# Shaping a minibinder against a bacterial DUF2241 domain-containing protein

This site on a bacterial DUF2241 domain-containing protein poses a mixed chemical problem. An exposed strand edge offers backbone hydrogen bonds, a neighbouring helix presents mostly small side chains, and the surrounding loops mix hydrophobic and acidic groups. A binder has to cover the nonpolar patches while finding partners for the polar groups it shields from water.

Target sequence: MPGETDLARMLATLDVVQRPGRFAFVTGEWPTLAADAAATIHEDEGPTYVVTTEQADAAGAPVDFEAAWLTLTVHSALEAVGLTAAFSAVLGEAGIPCNVLAGYHHDHLLVPADRADEAVSVLRSLAG

Starting binder, 64 residues: SVKEAMRKKAERELEALEKVFGKPFKKEKGKGSSSSITLTYPNYTFTLSFDEKSIVIVINIYFN

Computed backbone of the complex, before any changes:
Amino acid sequence: MPGETDLARMLATLDVVQRPGRFAFVTGEWPTLAADAAATIHEDEGPTYVVTTEQADAAGAPVDFEAAWLTLTVHSALEAVGLTAAFSAVLGEAGIPCNVLAGYHHDHLLVPADRADEAVSVLRSLAG
Amino acid sequence: SVKEAMRKKAERELEALEKVFGKPFKKEKGKGSSSSITLTYPNYTFTLSFDEKSIVIVINIYFN
């Protein structure tokens, strides 16, 4: 009961902000990207850097997938469990591939760049 | 610690995901040193993991 009420309230206050630019996922040894990456994910195979497509092009790194970066402005507090799962569910039901990076403060979503407007609409529909 | 709190949040997010989507057709633990969990449903697959070095929860959504 309290957890369900808390989730519903968080969804009702939902806001989505799109970070300017397009982003790429790059792996390997890229010293200039490592220094300026918007996010780094440490995987067993090595680091993955999330960088702008301009940064990837300048470094000569391949860009196979272009993403839009969406940030949910609601607080990603420890008691905010369920919010990320709800967003993942509606994107999955809409057929929108997504990488979710749940940080300490906010949830971040990387979606195909050409589906950014659709993704924003789907996420905002949770606010009812 | 922050790391431990985030690890516990990752476990609760996995539980919340199962509540939203119901019982998966398959639930698998990732291979290697990965701590990822994969939930397979008829139309899509979720992979959830916790990156302890970056202290971030990573969720991927794929279509079958």

Nothing here comes from an assay: the structures and the effects on binding are all model predictions.

In the starting complex, the binder's fourth strand pairs with the target through backbone hydrogen bonds to Cys98, Val100 and Ala102. The binder's first helix runs from target Tyr104 past Leu78 and Val81 to Ala85 and Ala89, and its loops reach target His42 and Asp44. Each mutant is made from, and compared with, the parent sequence, meaning the best design so far.

## N60E/I61V

After N60E/I61V, the predicted affinity for the target is lower. In the parent's fourth strand, Asn60 hydrogen-bonds to target Asn99, while Ile61 rests against target Ser88 and Cys98 and pairs with the Cys98 backbone. The mutant cannot be placed reliably. A new charge beside the paired strands or the loss of a packing carbon could be responsible, and neither change is kept.

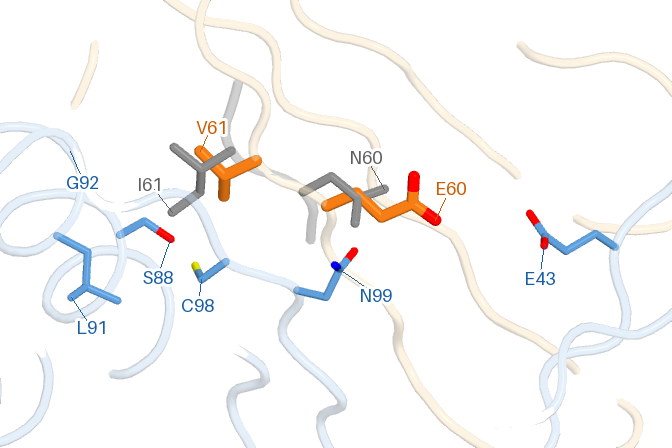
N60E/I61V near target Ser88, Cys98 and Asn99, with old side chains in gray, new ones in orange and target residues in blue. Only one of the repeated predictions is pictured each time, with dashes for its possible hydrogen bonds; the text counts only contacts that most of the models share.

## K9Q/S33R

The mutant K9Q/S33R is classed, by prediction, as strongly affinity-reducing. From the binder's helix, Lys9 hydrogen-bonds to target Ser76 and the Ala77 backbone and lies against Leu78. In a binder loop, Ser33 bonds to target Asp44 through both backbone and side chain. The mutant's binding geometry is uncertain, and disruption of either polar site could explain the loss.

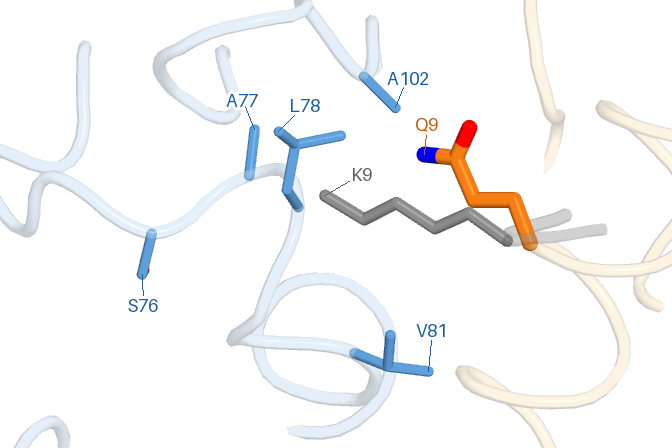
K9Q beside target Ser76, Ala77 and Leu78.

## N60F

With N60F included, the binder is predicted to track the parent sequence closely. The fourth strand trades a hydrogen bond to target Asn99 for ring packing against the same residue, and binder Ile61 loses its packing against target Cys98. Gains and losses may roughly cancel, and Asn60 stays.

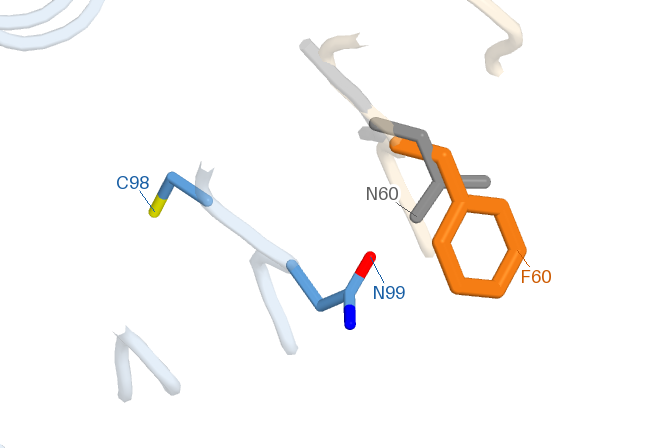
N60F beside target Cys98 and Asn99.

## L17K

L17K is expected to weaken binding. Leu17, in the binder's helix, covers target Ala85, whose methyl group suits a hydrocarbon neighbour. No dependable structure emerges for the mutant complex, but a lysine here would probably lose contact with water without gaining a partner for its charge.

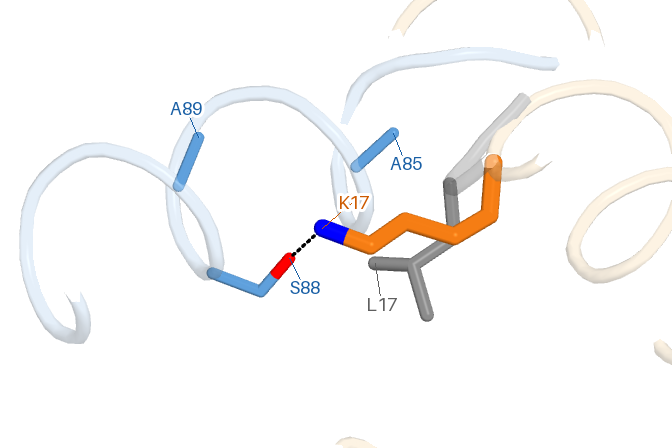
L17K near target Ala85, Ser88 and Ala89.

## S33V/V56L

Relative to the parent sequence, computed affinity following S33V/V56L decreases sharply. Valine lacks the hydroxyl that binder Ser33 offers target Asp44. Leucine adds bulk where Val56, in the binder's fourth strand, fits against target Leu101 and Ala102. The new contacts are unresolved, and the two effects cannot be separated.

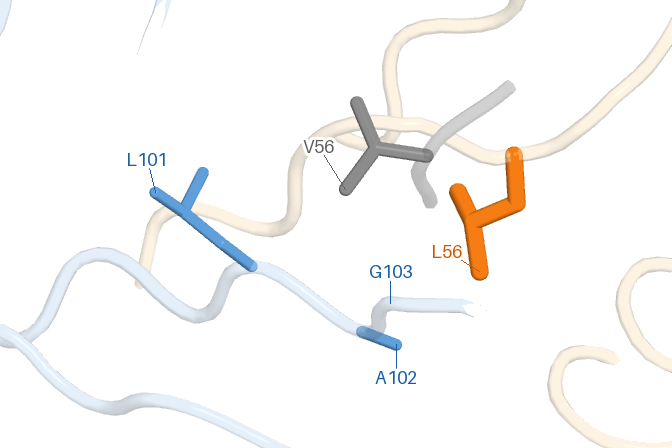
V56L laid onto the parent's pose, near target Leu101, Ala102 and Gly103.

## G32F

After G32F, the modelled affinity is about the same. Gly32, in a binder loop, only grazes target Asp44, and phenylalanine merely brushes Asp44 and Glu45. Binder Ser33 loses its backbone bond to target Asp44, and binder Ile61 its packing against target Cys98. This acidic edge apparently offers a ring little, and glycine is retained.

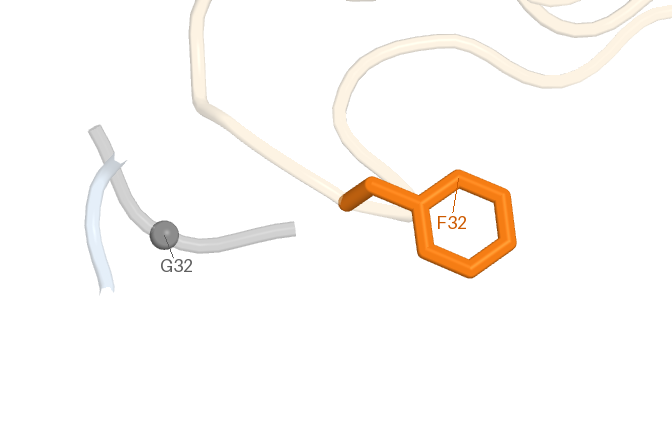
G32F with the old binder laid onto the new pose and no target residue close enough to draw.

## F46Y

The predicted classification for F46Y is affinity-reducing. Phe46, in the binder's third strand, leans on target Ser88. Tyrosine adds only a hydroxyl, which may lack room or a well-aligned partner even with a serine nearby. The mutant's placement is too uncertain to confirm this.

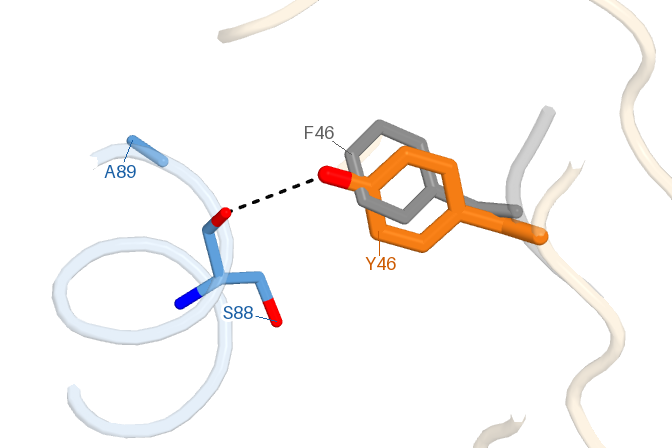
F46Y beside target Ser88 and Ala89.

## V2E

As long as V2E is included, the binder is expected to outbind the parent sequence. At the start of the binder's helix, both valine and glutamate lie against target Tyr104, so the contacts do not explain the gain. Glutamate may preserve the packing with its methylene groups while its negative charge suits the helix's amino end. V2E is carried forward.

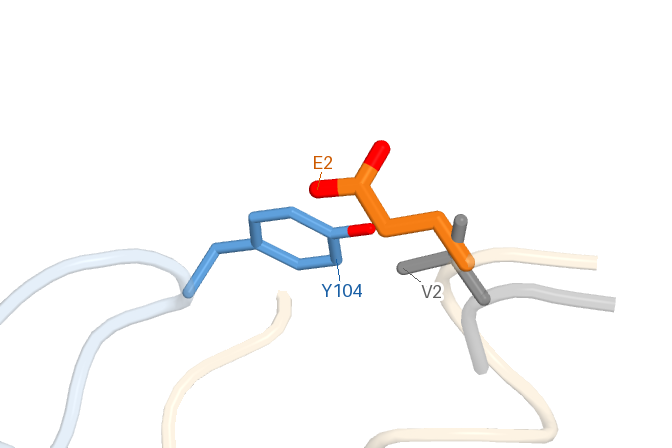
V2E beside target Tyr104.

## A16Q/K53H

A16Q/K53H is expected to weaken binding greatly. Ala16, in the binder's helix, sits at the limit of contact with target Val81, Gly82 and Ala85, while Lys53, in a binder loop, rests on target His42. The mutant finds no convincing fit. Glutamine might crowd the helix away from the target, or histidine might replace lysine's flexible chain poorly.

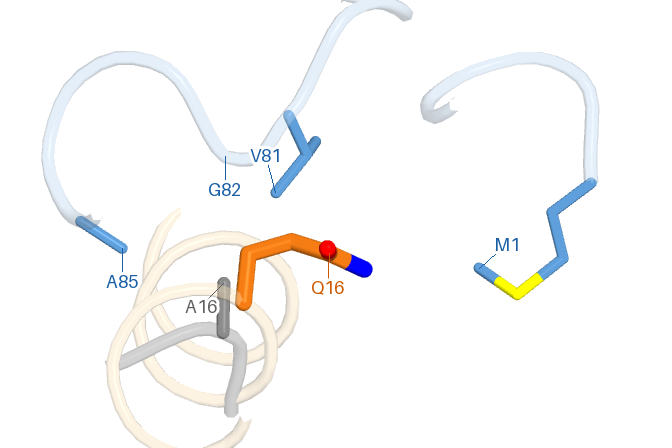
A16Q laid onto the parent's pose, near target Val81, Gly82 and Ala85.

## M6F/F63Y

Following M6F/F63Y, predicted affinity falls far below that of the parent sequence. Met6, in the binder's helix, meets target Gly103 and Tyr104. Phe63, in its fourth strand, covers target Gly92, Gly95, Ile96 and Pro97. Both positions lie against glycines, where the target backbone may leave little room for a rigid ring or an added hydroxyl. The mutant complex is poorly defined, and either change could account for the drop.

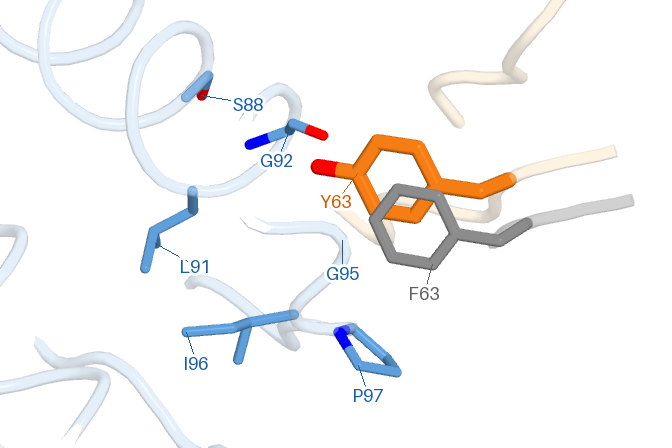
F63Y near target Gly92, Gly95, Ile96 and Pro97.

## K9W

After K9W, the computed affinity is much lower. In the current parent, binder Lys9 bonds to the backbone of target Ala77 and lies along Leu78. Tryptophan offers ample nonpolar surface, but probably cannot reproduce lysine's slender reach to the backbone. Its own contacts cannot be assigned with confidence.

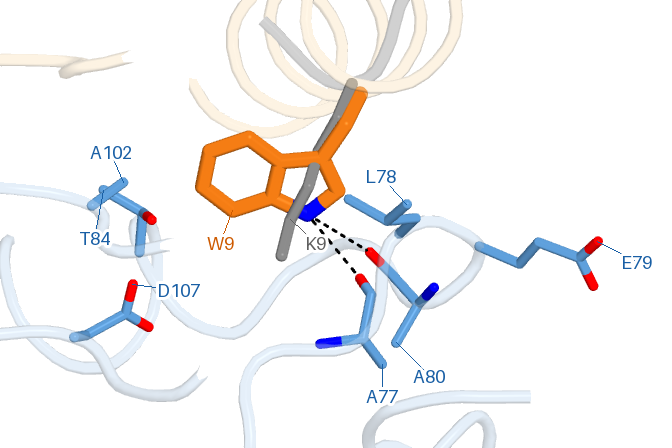
K9W near target Ala77, Leu78 and Glu79.

## K9Q

On its own, K9Q is classed as strongly affinity-reducing in the model. The parent's lysine touches target Ala77 and Leu78, whereas the glutamine mutant has no settled position. Glutamine can donate hydrogen bonds but is shorter and neutral, suggesting that reach or charge matters. This change could suffice to explain the K9Q/S33R result, though that does not show S33R to be harmless.

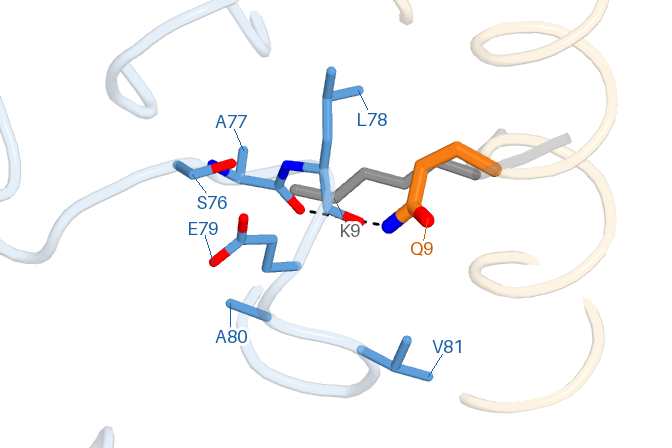
K9Q near target Ser76, Ala77, Leu78 and Glu79.

## I59R

With I59R, the binder is predicted to underperform the parent sequence by a wide margin. Ile59, in the middle of the binder's pairing strand, bonds to the backbone of target Val100 and nestles against Thr84 and Val100. The mutant yields no trustworthy arrangement, plausibly because arginine forces a long, charged group into this sheltered spot.

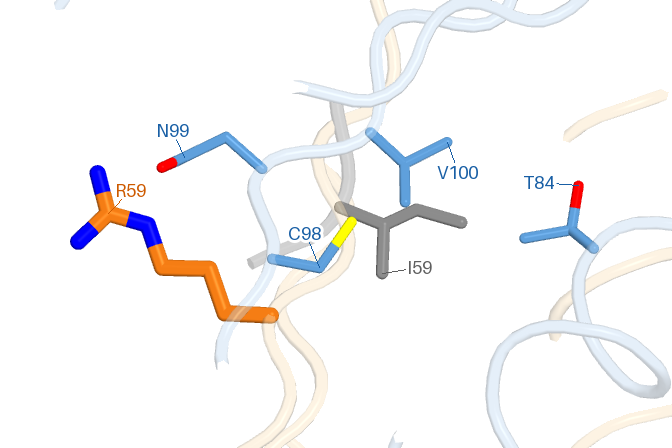
I59R laid onto the parent's pose, near target Thr84 and Val100.

## F63I

F63I is expected to improve binding. Isoleucine keeps the contacts with target Gly95, Ile96 and Pro97 but gives up Gly92, and binder Tyr44 gains a hydrogen bond to target Glu93. A smaller, branched side chain may suit the strand and let Tyr44 settle against the target helix. F63I joins V2E in the parent sequence.

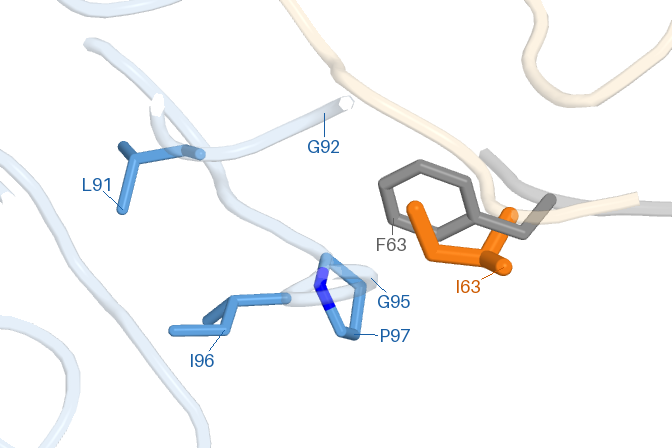
F63I near target Gly92, Gly95, Ile96 and Pro97.

## L17R

With the parent sequence as reference, modelled affinity following L17R decreases steeply. Binder Leu17 covers target Ala85, and no reliable complex is found with arginine in its place. Together with L17K, this suggests that the small nonpolar patch accommodates long, positively charged side chains poorly.

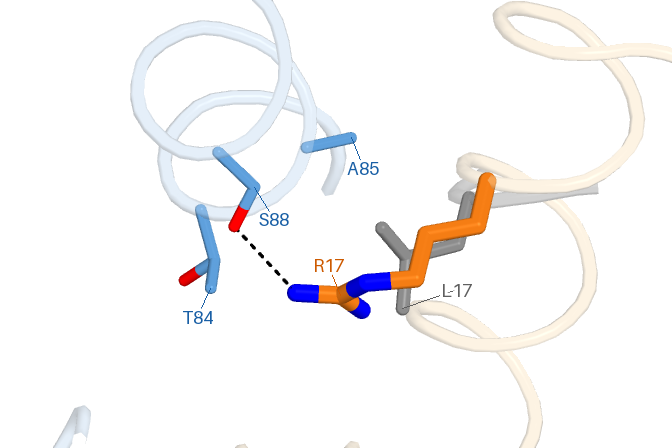
L17R near target Thr84, Ala85 and Ser88.

## K9P

After K9P, the predicted affinity is far lower. Proline cannot supply the bonds that binder Lys9 makes to target Ser76 and Ala77, and it may also distort the helix facing target Leu78. Where the mutant sits is unclear. Every replacement tried here removes the amine at the end of a long chain, a plausible shared cause.

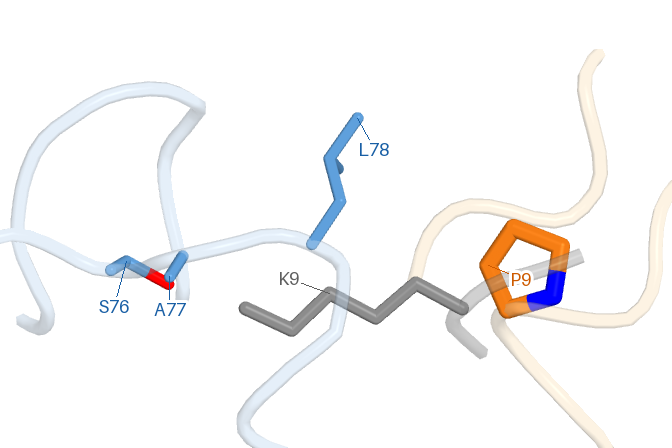
K9P laid onto the parent's pose, near target Ser76, Ala77 and Leu78.

## I59L/Y62K

The mutant I59L/Y62K is computed to be affinity-enhancing. In the binder's fourth strand, Leu59 keeps the backbone bond and packing with target Val100 but loses Thr84, while binder Phe46 regains contact with target Ser88. Neither tyrosine nor lysine at binder position 62 touches the target consistently. Leucine may allow better local packing, or lysine may suit an exposed position, but neither is tested alone. Both changes are carried forward.

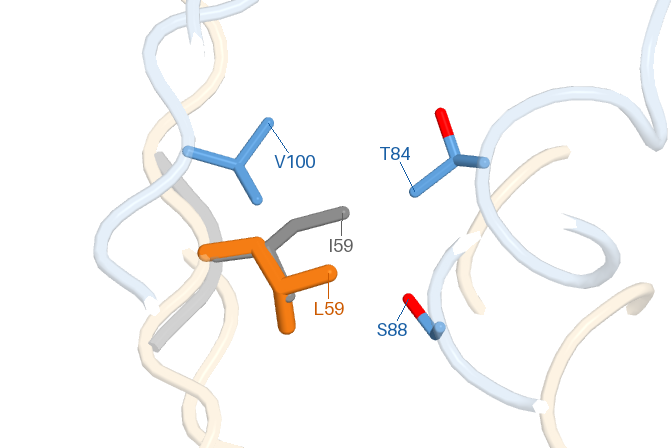
I59L near target Thr84, Ser88 and Val100.

## K53E

A binder carrying K53E is predicted to fall well short of the parent sequence. Both lysine and glutamate in this binder loop rest against target His42, so the contacts leave the large loss unexplained. Charge reversal might bring repulsion from binder Asp51 or from the target's acidic residues just after His42. Lys53 stays.

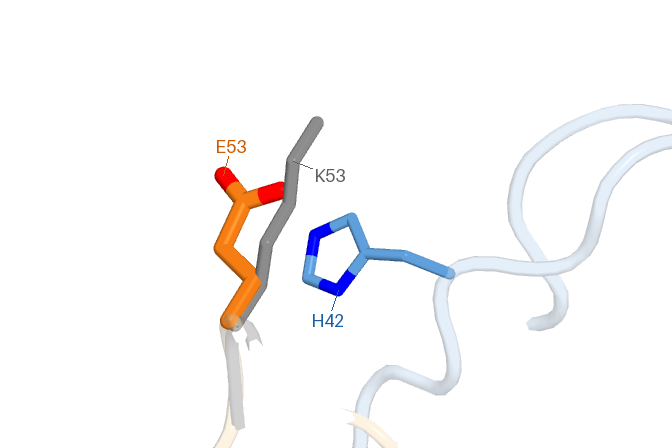
K53E beside target His42.

## Y44T

Y44T is expected to leave binding about as it is. Tyr44, in the binder's third strand, covers target Gly92 and hydrogen-bonds to Glu93, whereas threonine only skims Gly92. The bond may add little, or threonine's preference for strands may compensate. Either way, the result cautions against crediting the F63I gain to that bond alone. Tyr44 is retained.

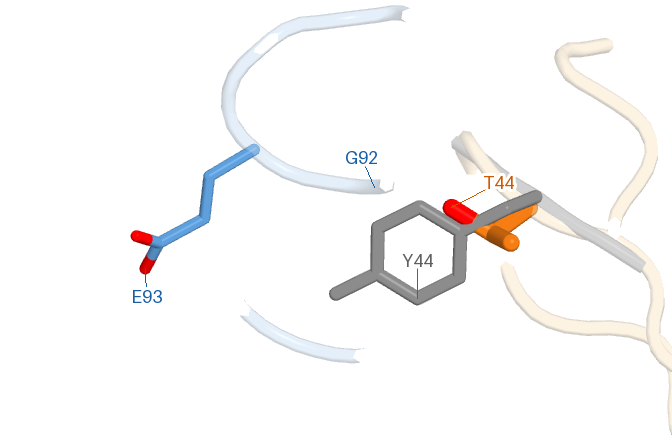
Y44T near target Gly92 and Glu93.

## V2E/I59L/Y62K/F63I

The best design overall carries V2E/I59L/Y62K/F63I. It is predicted to bind far better than the starting binder, and its interface is modelled with confidence.

Final sequence: SEKEAMRKKAERELEALEKVFGKPFKKEKGKGSSSSITLTYPNYTFTLSFDEKSIVIVLNIKIN

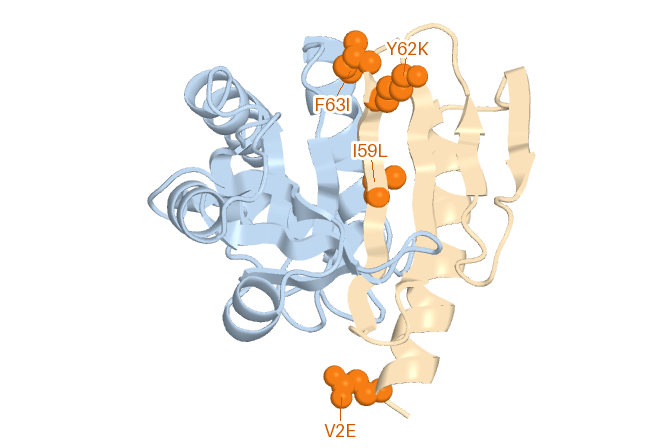
The whole final complex, with the target in pale blue, the binder in pale orange and the side chains of V2E/I59L/Y62K/F63I as orange spheres.

## What this target wants from a binder

The predictions favor a strand whose backbone, at binder positions 57, 59 and 61, pairs with target Ala102, Val100 and Cys98. Aliphatic side chains suit this strand: leucine at 59 (tested only with Lys62), isoleucine at 61, and isoleucine in preference to phenylalanine at 63. Beside it, binder Leu17 and Phe46 give target Ala85 and Ser88 nonpolar cover.

Around this core, they favor binder Lys9 reaching into the target loop from Ser76 to Leu78, Lys53 beside target His42, and Glu2 beside target Tyr104. Binder Ser33 bonds to target Asp44 and seems worth keeping, although it is never changed alone. Binder positions 32, 44 and 60 each tolerate the single change tried alone there, without benefit.

The predictions argue against replacing binder Lys9, placing positive charge at 17 or 59, reversing the charge at 53, or adding a hydroxyl to the ring at 46.